Target, COP9 signalosome complex subunit 7a from Neoptera: MTNMKDSATTTASSSSNPLEQFVLLAKSAKGAAAMELIRQVLSAPGVHVFGELLDMPNIKELENGPNINYYRTLKLFAYGTYRQYLENKDQLLELSIAEKKKLQHLTIVTLATKLKVRFL

Starting binder, a 125-residue nanobody: QVQLVESGGGSVQAGGSLRLSCAASGYTSGLYARGWFRQAPGKEREGVAALNTLIGLTYYADSVKGRFTVSLDNAKNTVYLQMNSLKPEDTALYYCAAERDTGGNVGDLDDIDYWGQGTQVTVSA

The two are predicted to dock like this:
Amino acid sequence: MTNMKDSATTTASSSSNPLEQFVLLAKSAKGAAAMELIRQVLSAPGVHVFGELLDMPNIKELENGPNINYYRTLKLFAYGTYRQYLENKDQLLELSIAEKKKLQHLTIVTLATKLKVRFL
Amino acid sequence: QVQLVESGGGSVQAGGSLRLSCAASGYTSGLYARGWFRQAPGKEREGVAALNTLIGLTYYADSVKGRFTVSLDNAKNTVYLQMNSLKPEDTALYYCAAERDTGGNVGDLDDIDYWGQGTQVTVSA
């Protein structure tokens, strides 16, 4: 067994790439479906990395339309901080309590990788 | 390794409009914050407007909110500052600025990696 793609009986762990199911759905999700998919990803427990999804054509398309706030919010979760959310709510989606907590946790990781910690 | 070139400055009467441009060239990968500062004679350089290129978020100084708009043409690697309803107190030398590796607010001068040479904006009463 040298490649998961070559085996129909290979049991893939759902935790190996938690973003994978959303990337697969994004291949066919356009417009309102893409917007709903983003909301689901933001809320999804255990999904903390978003780069592959951000690169999907159907997701990137939102950047050029009236629903840019969905794309910005996904980018905020990938690269931004909770302070940026608080200061820029008019440019972003309104977040649920669970989504806010997730962003706060992601913020700790983001700040640890960016050299300066001014948020706290 | 990065060059920022401003254009579009000039003289205008109060209430008028100007559009500034800032073209970036060279090794521009990772320039996450792009923005504008200004310096009036005898005053400190201050942040005016900025765009976070990773997220698409914008920042504006309170004195320019609702009048100025920052935007990016990614294909031309050019940041614009549309200035409407100009006032005499907007008279200043306007500098394009860029920063690598942050989610970047314009107000932190210590974090700016690259500066343009400046373009003069003069607003007469």

The site is a partly helical patch of the target, which the binder meets through CDR2. Binder L54, I55 and G56 lie against target R72, K75, L76 and Y79, while binder L57 and T58 reach target N88, Q91 and L92. Numbering is sequential along each chain, not by an antibody scheme. All structures here are computed, and the effect of each replacement is inferred from those predictions, not measured.

The first trial is G to D at position 56, where the CDR2 backbone hydrogen-bonds to target R72. Predicted binding seems weaker than for the starting design, which is kept. The variant has no reliable placement on the target. The loop may need glycine's small size or backbone freedom here.

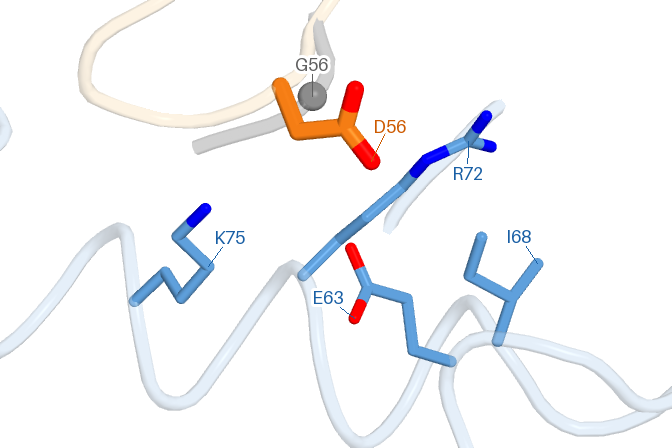
G to D at position 56 near target R72 and K75, with the old side chain gray, the new one orange and target residues blue. Throughout, dashed lines are the polar contacts of just the one model drawn; the text goes by what most predictions agree on, which may be fewer bonds.

The next trial pairs N to L at position 52 with I to Y at position 55. Binder N52 grazes target Q84, and I55 rests on target K75 and L76. The pair is predicted to weaken the interaction and is dropped. No dependable pose emerges. Lost polarity at 52 or added bulk at 55 could be responsible.

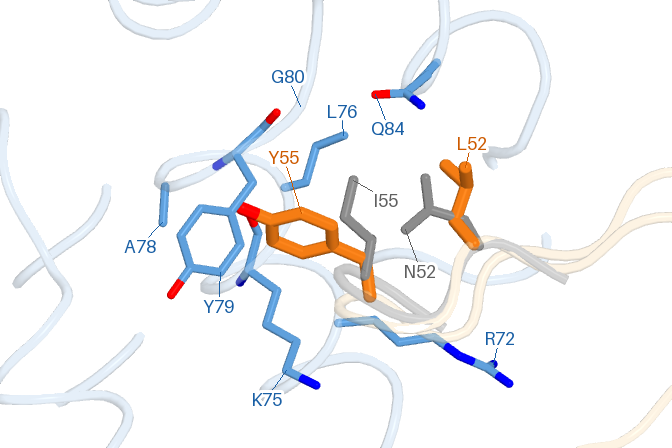
The replacements at 52 and 55, laid onto the earlier pose, with target K75, L76 and Q84.

Another pair follows, L to M at position 54 and L to K at position 57. Binder L54 lies on target Y79 with a backbone hydrogen bond to K75, while L57 covers target N88, Q91 and L92. All told, the variant is expected to bind more weakly and is set aside. Its placement is uncertain. Both replacements trade a branched side chain for a flexible one and lysine adds charge, but their effects cannot be separated.

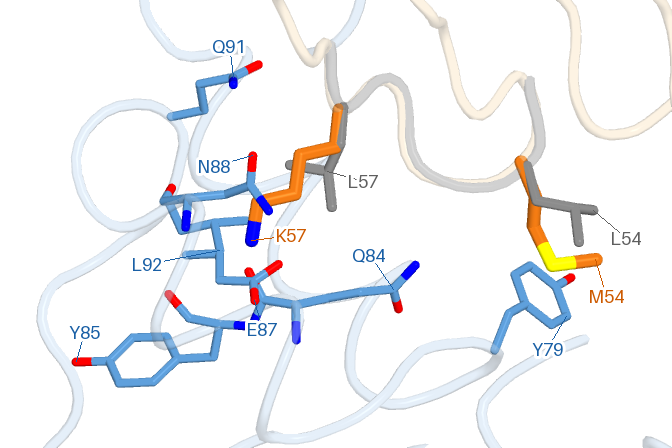
The replacements at 54 and 57, laid onto the earlier pose, with target Y79, N88, Q91 and L92.

In CDR3, G to N at position 103 replaces a residue that only brushes target Q84. Predicted binding stays about where it was, so the starting design stands. The pose shifts and the asparagine skims target R118, apparently swapping one marginal contact for another.

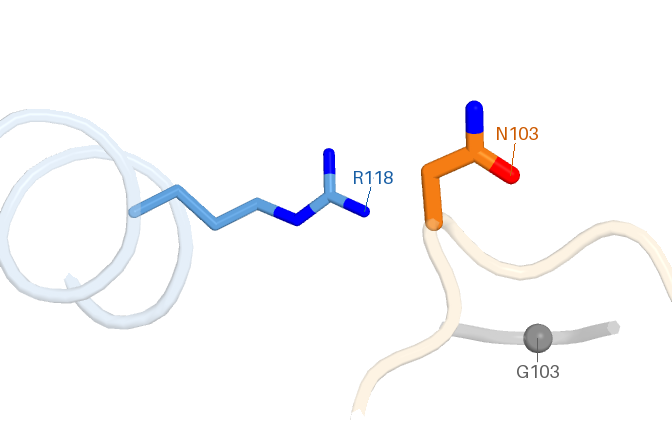
G to N at position 103 near target R118, with the old binder laid onto the new pose.

L to H at position 54 alters the side chain resting on target Y79. This likely disfavors complex formation, and leucine stays. The variant finds no convincing pose, perhaps because a polar ring suits the tyrosine surface less well than an aliphatic group.

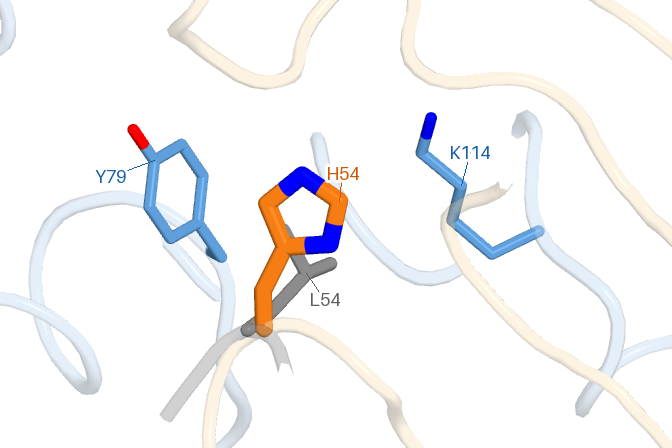
L to H at position 54, with target Y79 and K114.

T to D at position 58 changes a residue that hydrogen-bonds to target Q91 through both backbone and side chain. Modelled binding seems weaker than for the best design so far, so threonine remains. The binder cannot be placed with confidence. Aspartate may be a poor substitute because it adds charge and lacks a hydroxyl to donate a hydrogen bond.

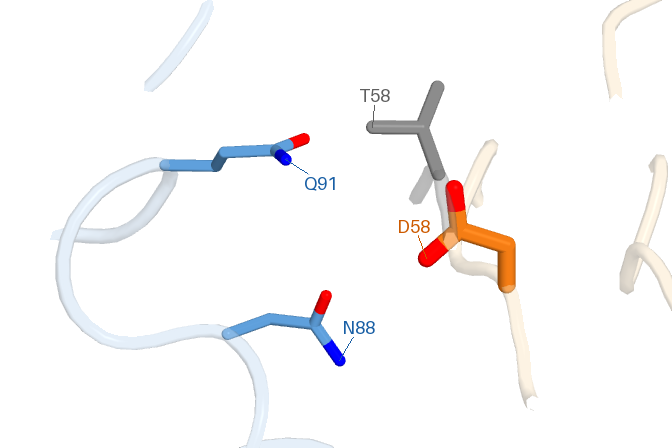
T to D at position 58, with target N88 and Q91.

L to V at position 54 shortens the side chain on target Y79. The prediction is that it leaves the interaction about as strong, and it is not adopted here. The pose shifts, but valine keeps the Y79 contact and the backbone bond to K75, so a smaller aliphatic group seems sufficient.

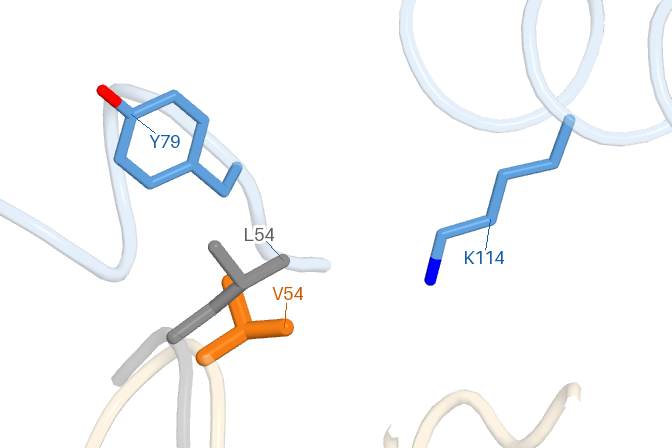
L to V at position 54, with target Y79 and K114.

I to L at position 55 moves the branch point of the side chain against target K75 and L76. Overall, the variant is expected to bind much the same, and isoleucine stays. Leucine also reaches target Y79 and G80. Binder Y59 gains packing and a hydrogen bond with target N88, and binder D101 forms a salt bridge with target R118, while binder L57 loses target L92. These extra contacts bring no evident net gain.

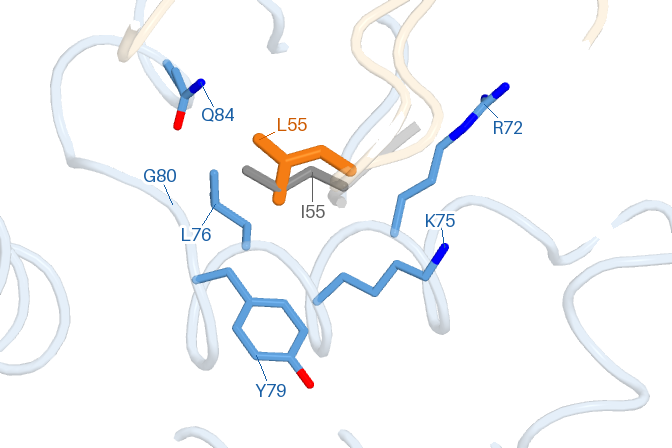
I to L at position 55, with target K75, L76, Y79 and G80.

L to F at position 57 puts a ring where leucine meets target N88, Q91 and L92. Predicted binding goes up, making this the best design so far. Phenylalanine keeps those partners in a shifted pose, and binder Y59 gains a hydrogen bond to N88. The broad, flat ring probably covers the amide side chains and L92 more fully.

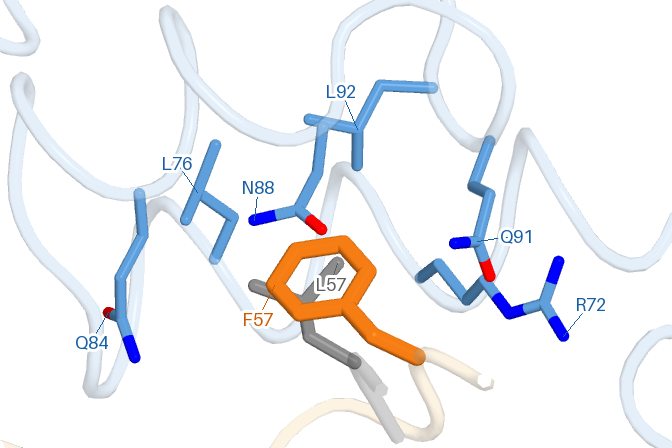
L to F at position 57, with target N88, Q91 and L92.

Two CDR3 replacements come together, G to V at position 103 and V to L at position 106. In the current pose, the G103 backbone hydrogen-bonds to target R118 and V106 grazes target Q84. The pair likely favors complex formation, and both are carried forward. V103 rests against Q84 in place of the R118 bond, binder F57 also reaches Q84, and L106 has no lasting target contact. Closer packing around Q84 may explain the gain, though neither replacement can be credited alone.

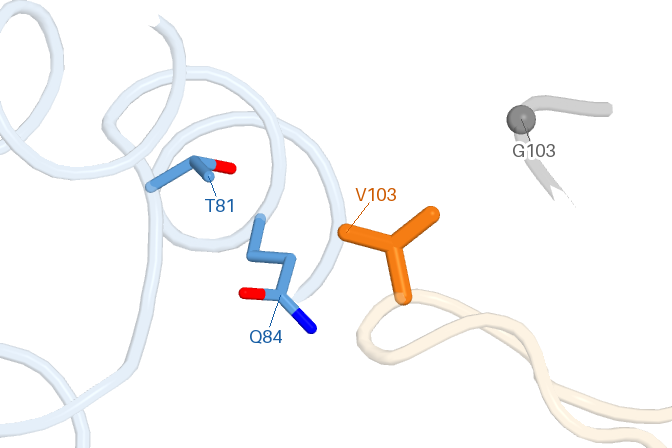
G to V at position 103 with target T81 and Q84, the old binder laid onto the new pose.

G to R at position 56 adds a long side chain at the backbone bond to target R72. Predicted binding seems far weaker than for the best design so far, and glycine stays. No credible pose is found. Crowding is a plausible cause, perhaps worsened by repulsion from target R72 and K75.

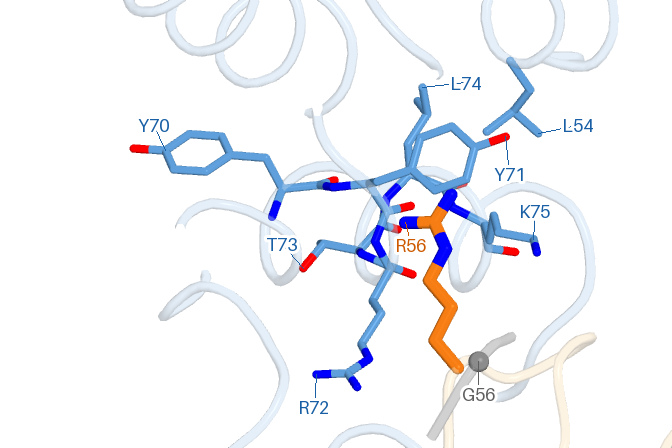
G to R at position 56, laid onto the earlier pose, with target Y71, R72 and K75.

L to V at position 54, on target Y79, is tried again, now alongside F57, V103 and L106. It is predicted to strengthen the interaction and joins the best design so far. The Y79 contact and K75 backbone bond are unchanged, so contacts do not explain the gain. Since the same replacement was neutral earlier, its value seems to depend on the rest of the binder.

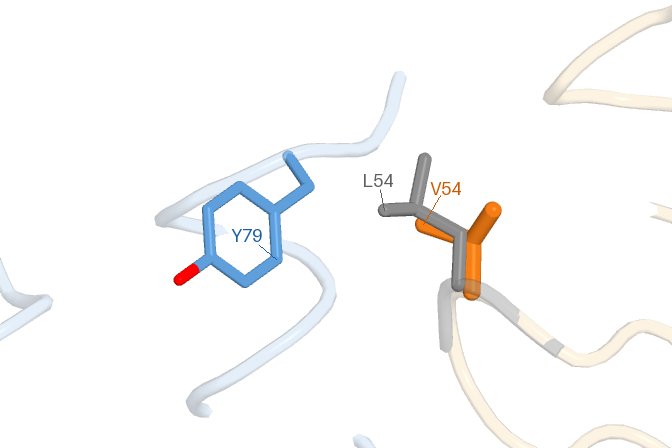
L to V at position 54, with target Y79.

G to V at position 56 puts an uncharged, branched residue at the backbone bond to target R72. On balance, the variant is expected to bind more weakly and is discarded. The hydrogen bond survives. With acidic, basic and nonpolar replacements all faring worse, the difficulty is probably having a side chain here at all.

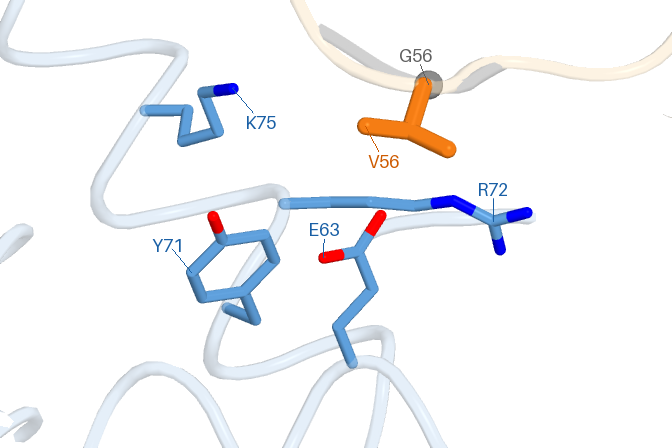
G to V at position 56, with target R72 and K75.

V to E at position 103 gives a charge to the residue lying on target Q84. Computed binding rises, and glutamate is carried forward. It keeps Q84 and extends to target T81. Its length and polarity may suit this polar surface. Target R83 and K114 are nearby, but no salt bridge is seen.

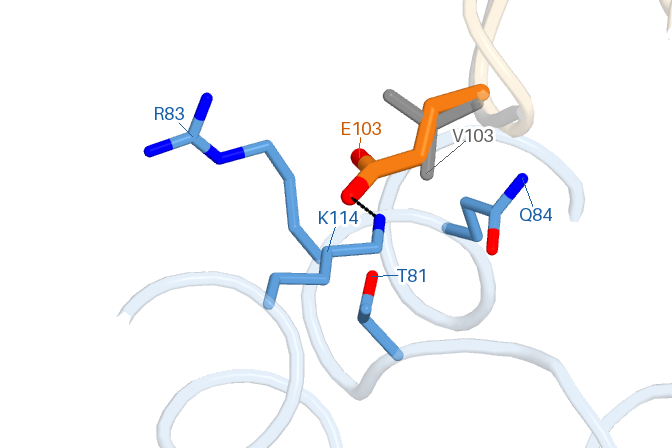
V to E at position 103, with target T81, R83, Q84 and K114.

V to F at position 54 sets an aromatic ring where valine meets target Y79. This likely disfavors complex formation strongly, so valine is retained. The Y79 contact and K75 bond persist, binder F57 gains target R72, and the backbone of binder T102 bonds to target Q84. However, binder I55 loses its contact with Y79, suggesting that the ring crowds its neighbor away.

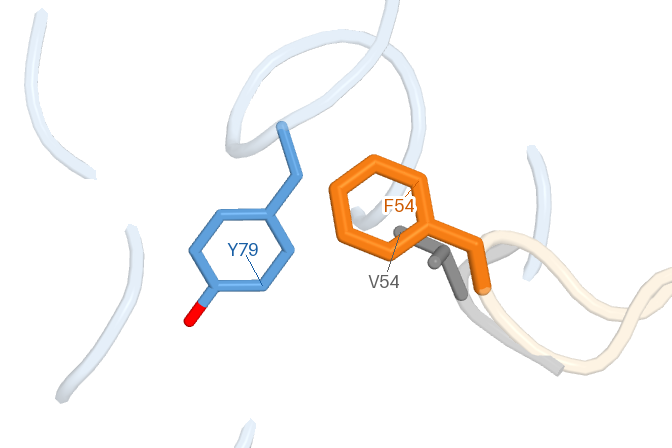
V to F at position 54, with target Y79.

F to G at position 57 removes the side chain spanning target Q84, N88, Q91 and L92. Modelled binding seems far weaker than for the best design so far, and phenylalanine stays. The variant has no reliable pose, consistent with the ring anchoring the loop.

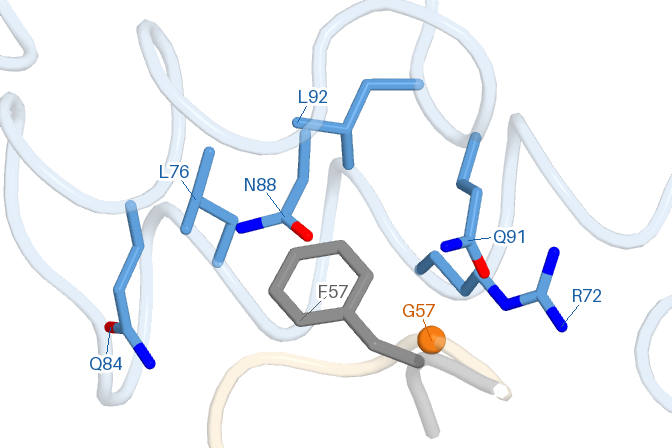
F to G at position 57, laid onto the earlier pose, with target Q84, N88, Q91 and L92.

The best design overall carries V54, F57, E103 and L106. It is predicted to bind far better than the start, with a confidently modelled interface.

Final binder: QVQLVESGGGSVQAGGSLRLSCAASGYTSGLYARGWFRQAPGKEREGVAALNTVIGFTYYADSVKGRFTVSLDNAKNTVYLQMNSLKPEDTALYYCAAERDTEGNLGDLDDIDYWGQGTQVTVSA

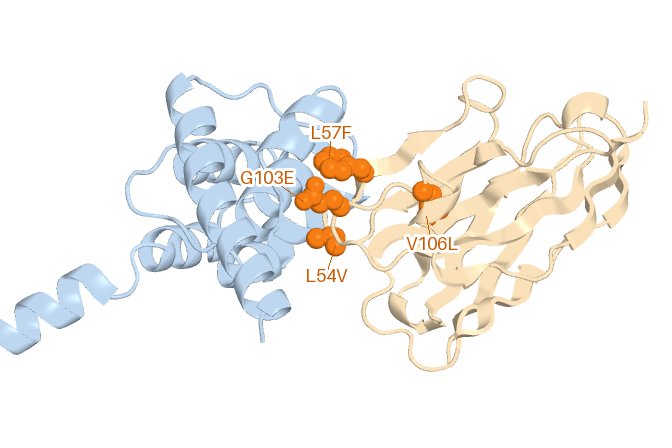
The final complex, with the target pale blue, the binder pale orange and side chains that differ from the start as orange spheres.

The predictions favor an interface carried by CDR2 positions 54 to 59. Position 54 does best with a compact aliphatic residue on target Y79, its backbone bonded to K75. Position 55 suits isoleucine against target R72, K75, L76 and Y79, with leucine comparable where tested. Position 56 favors glycine, bonded through its backbone to R72, and position 57 a large aromatic ring across target Q84, N88, Q91 and L92. Binder T58 and Y59 supply hydrogen bonds to target Q91 and N88. In CDR3, glutamate is favored at 103 against target T81 and Q84, beside a T102 hydrogen bond to target K114, while the contribution of L106 is unresolved. The predictions argue against rings at 54, side chains at 56, loss of the side chain at 57 and aspartate at 58.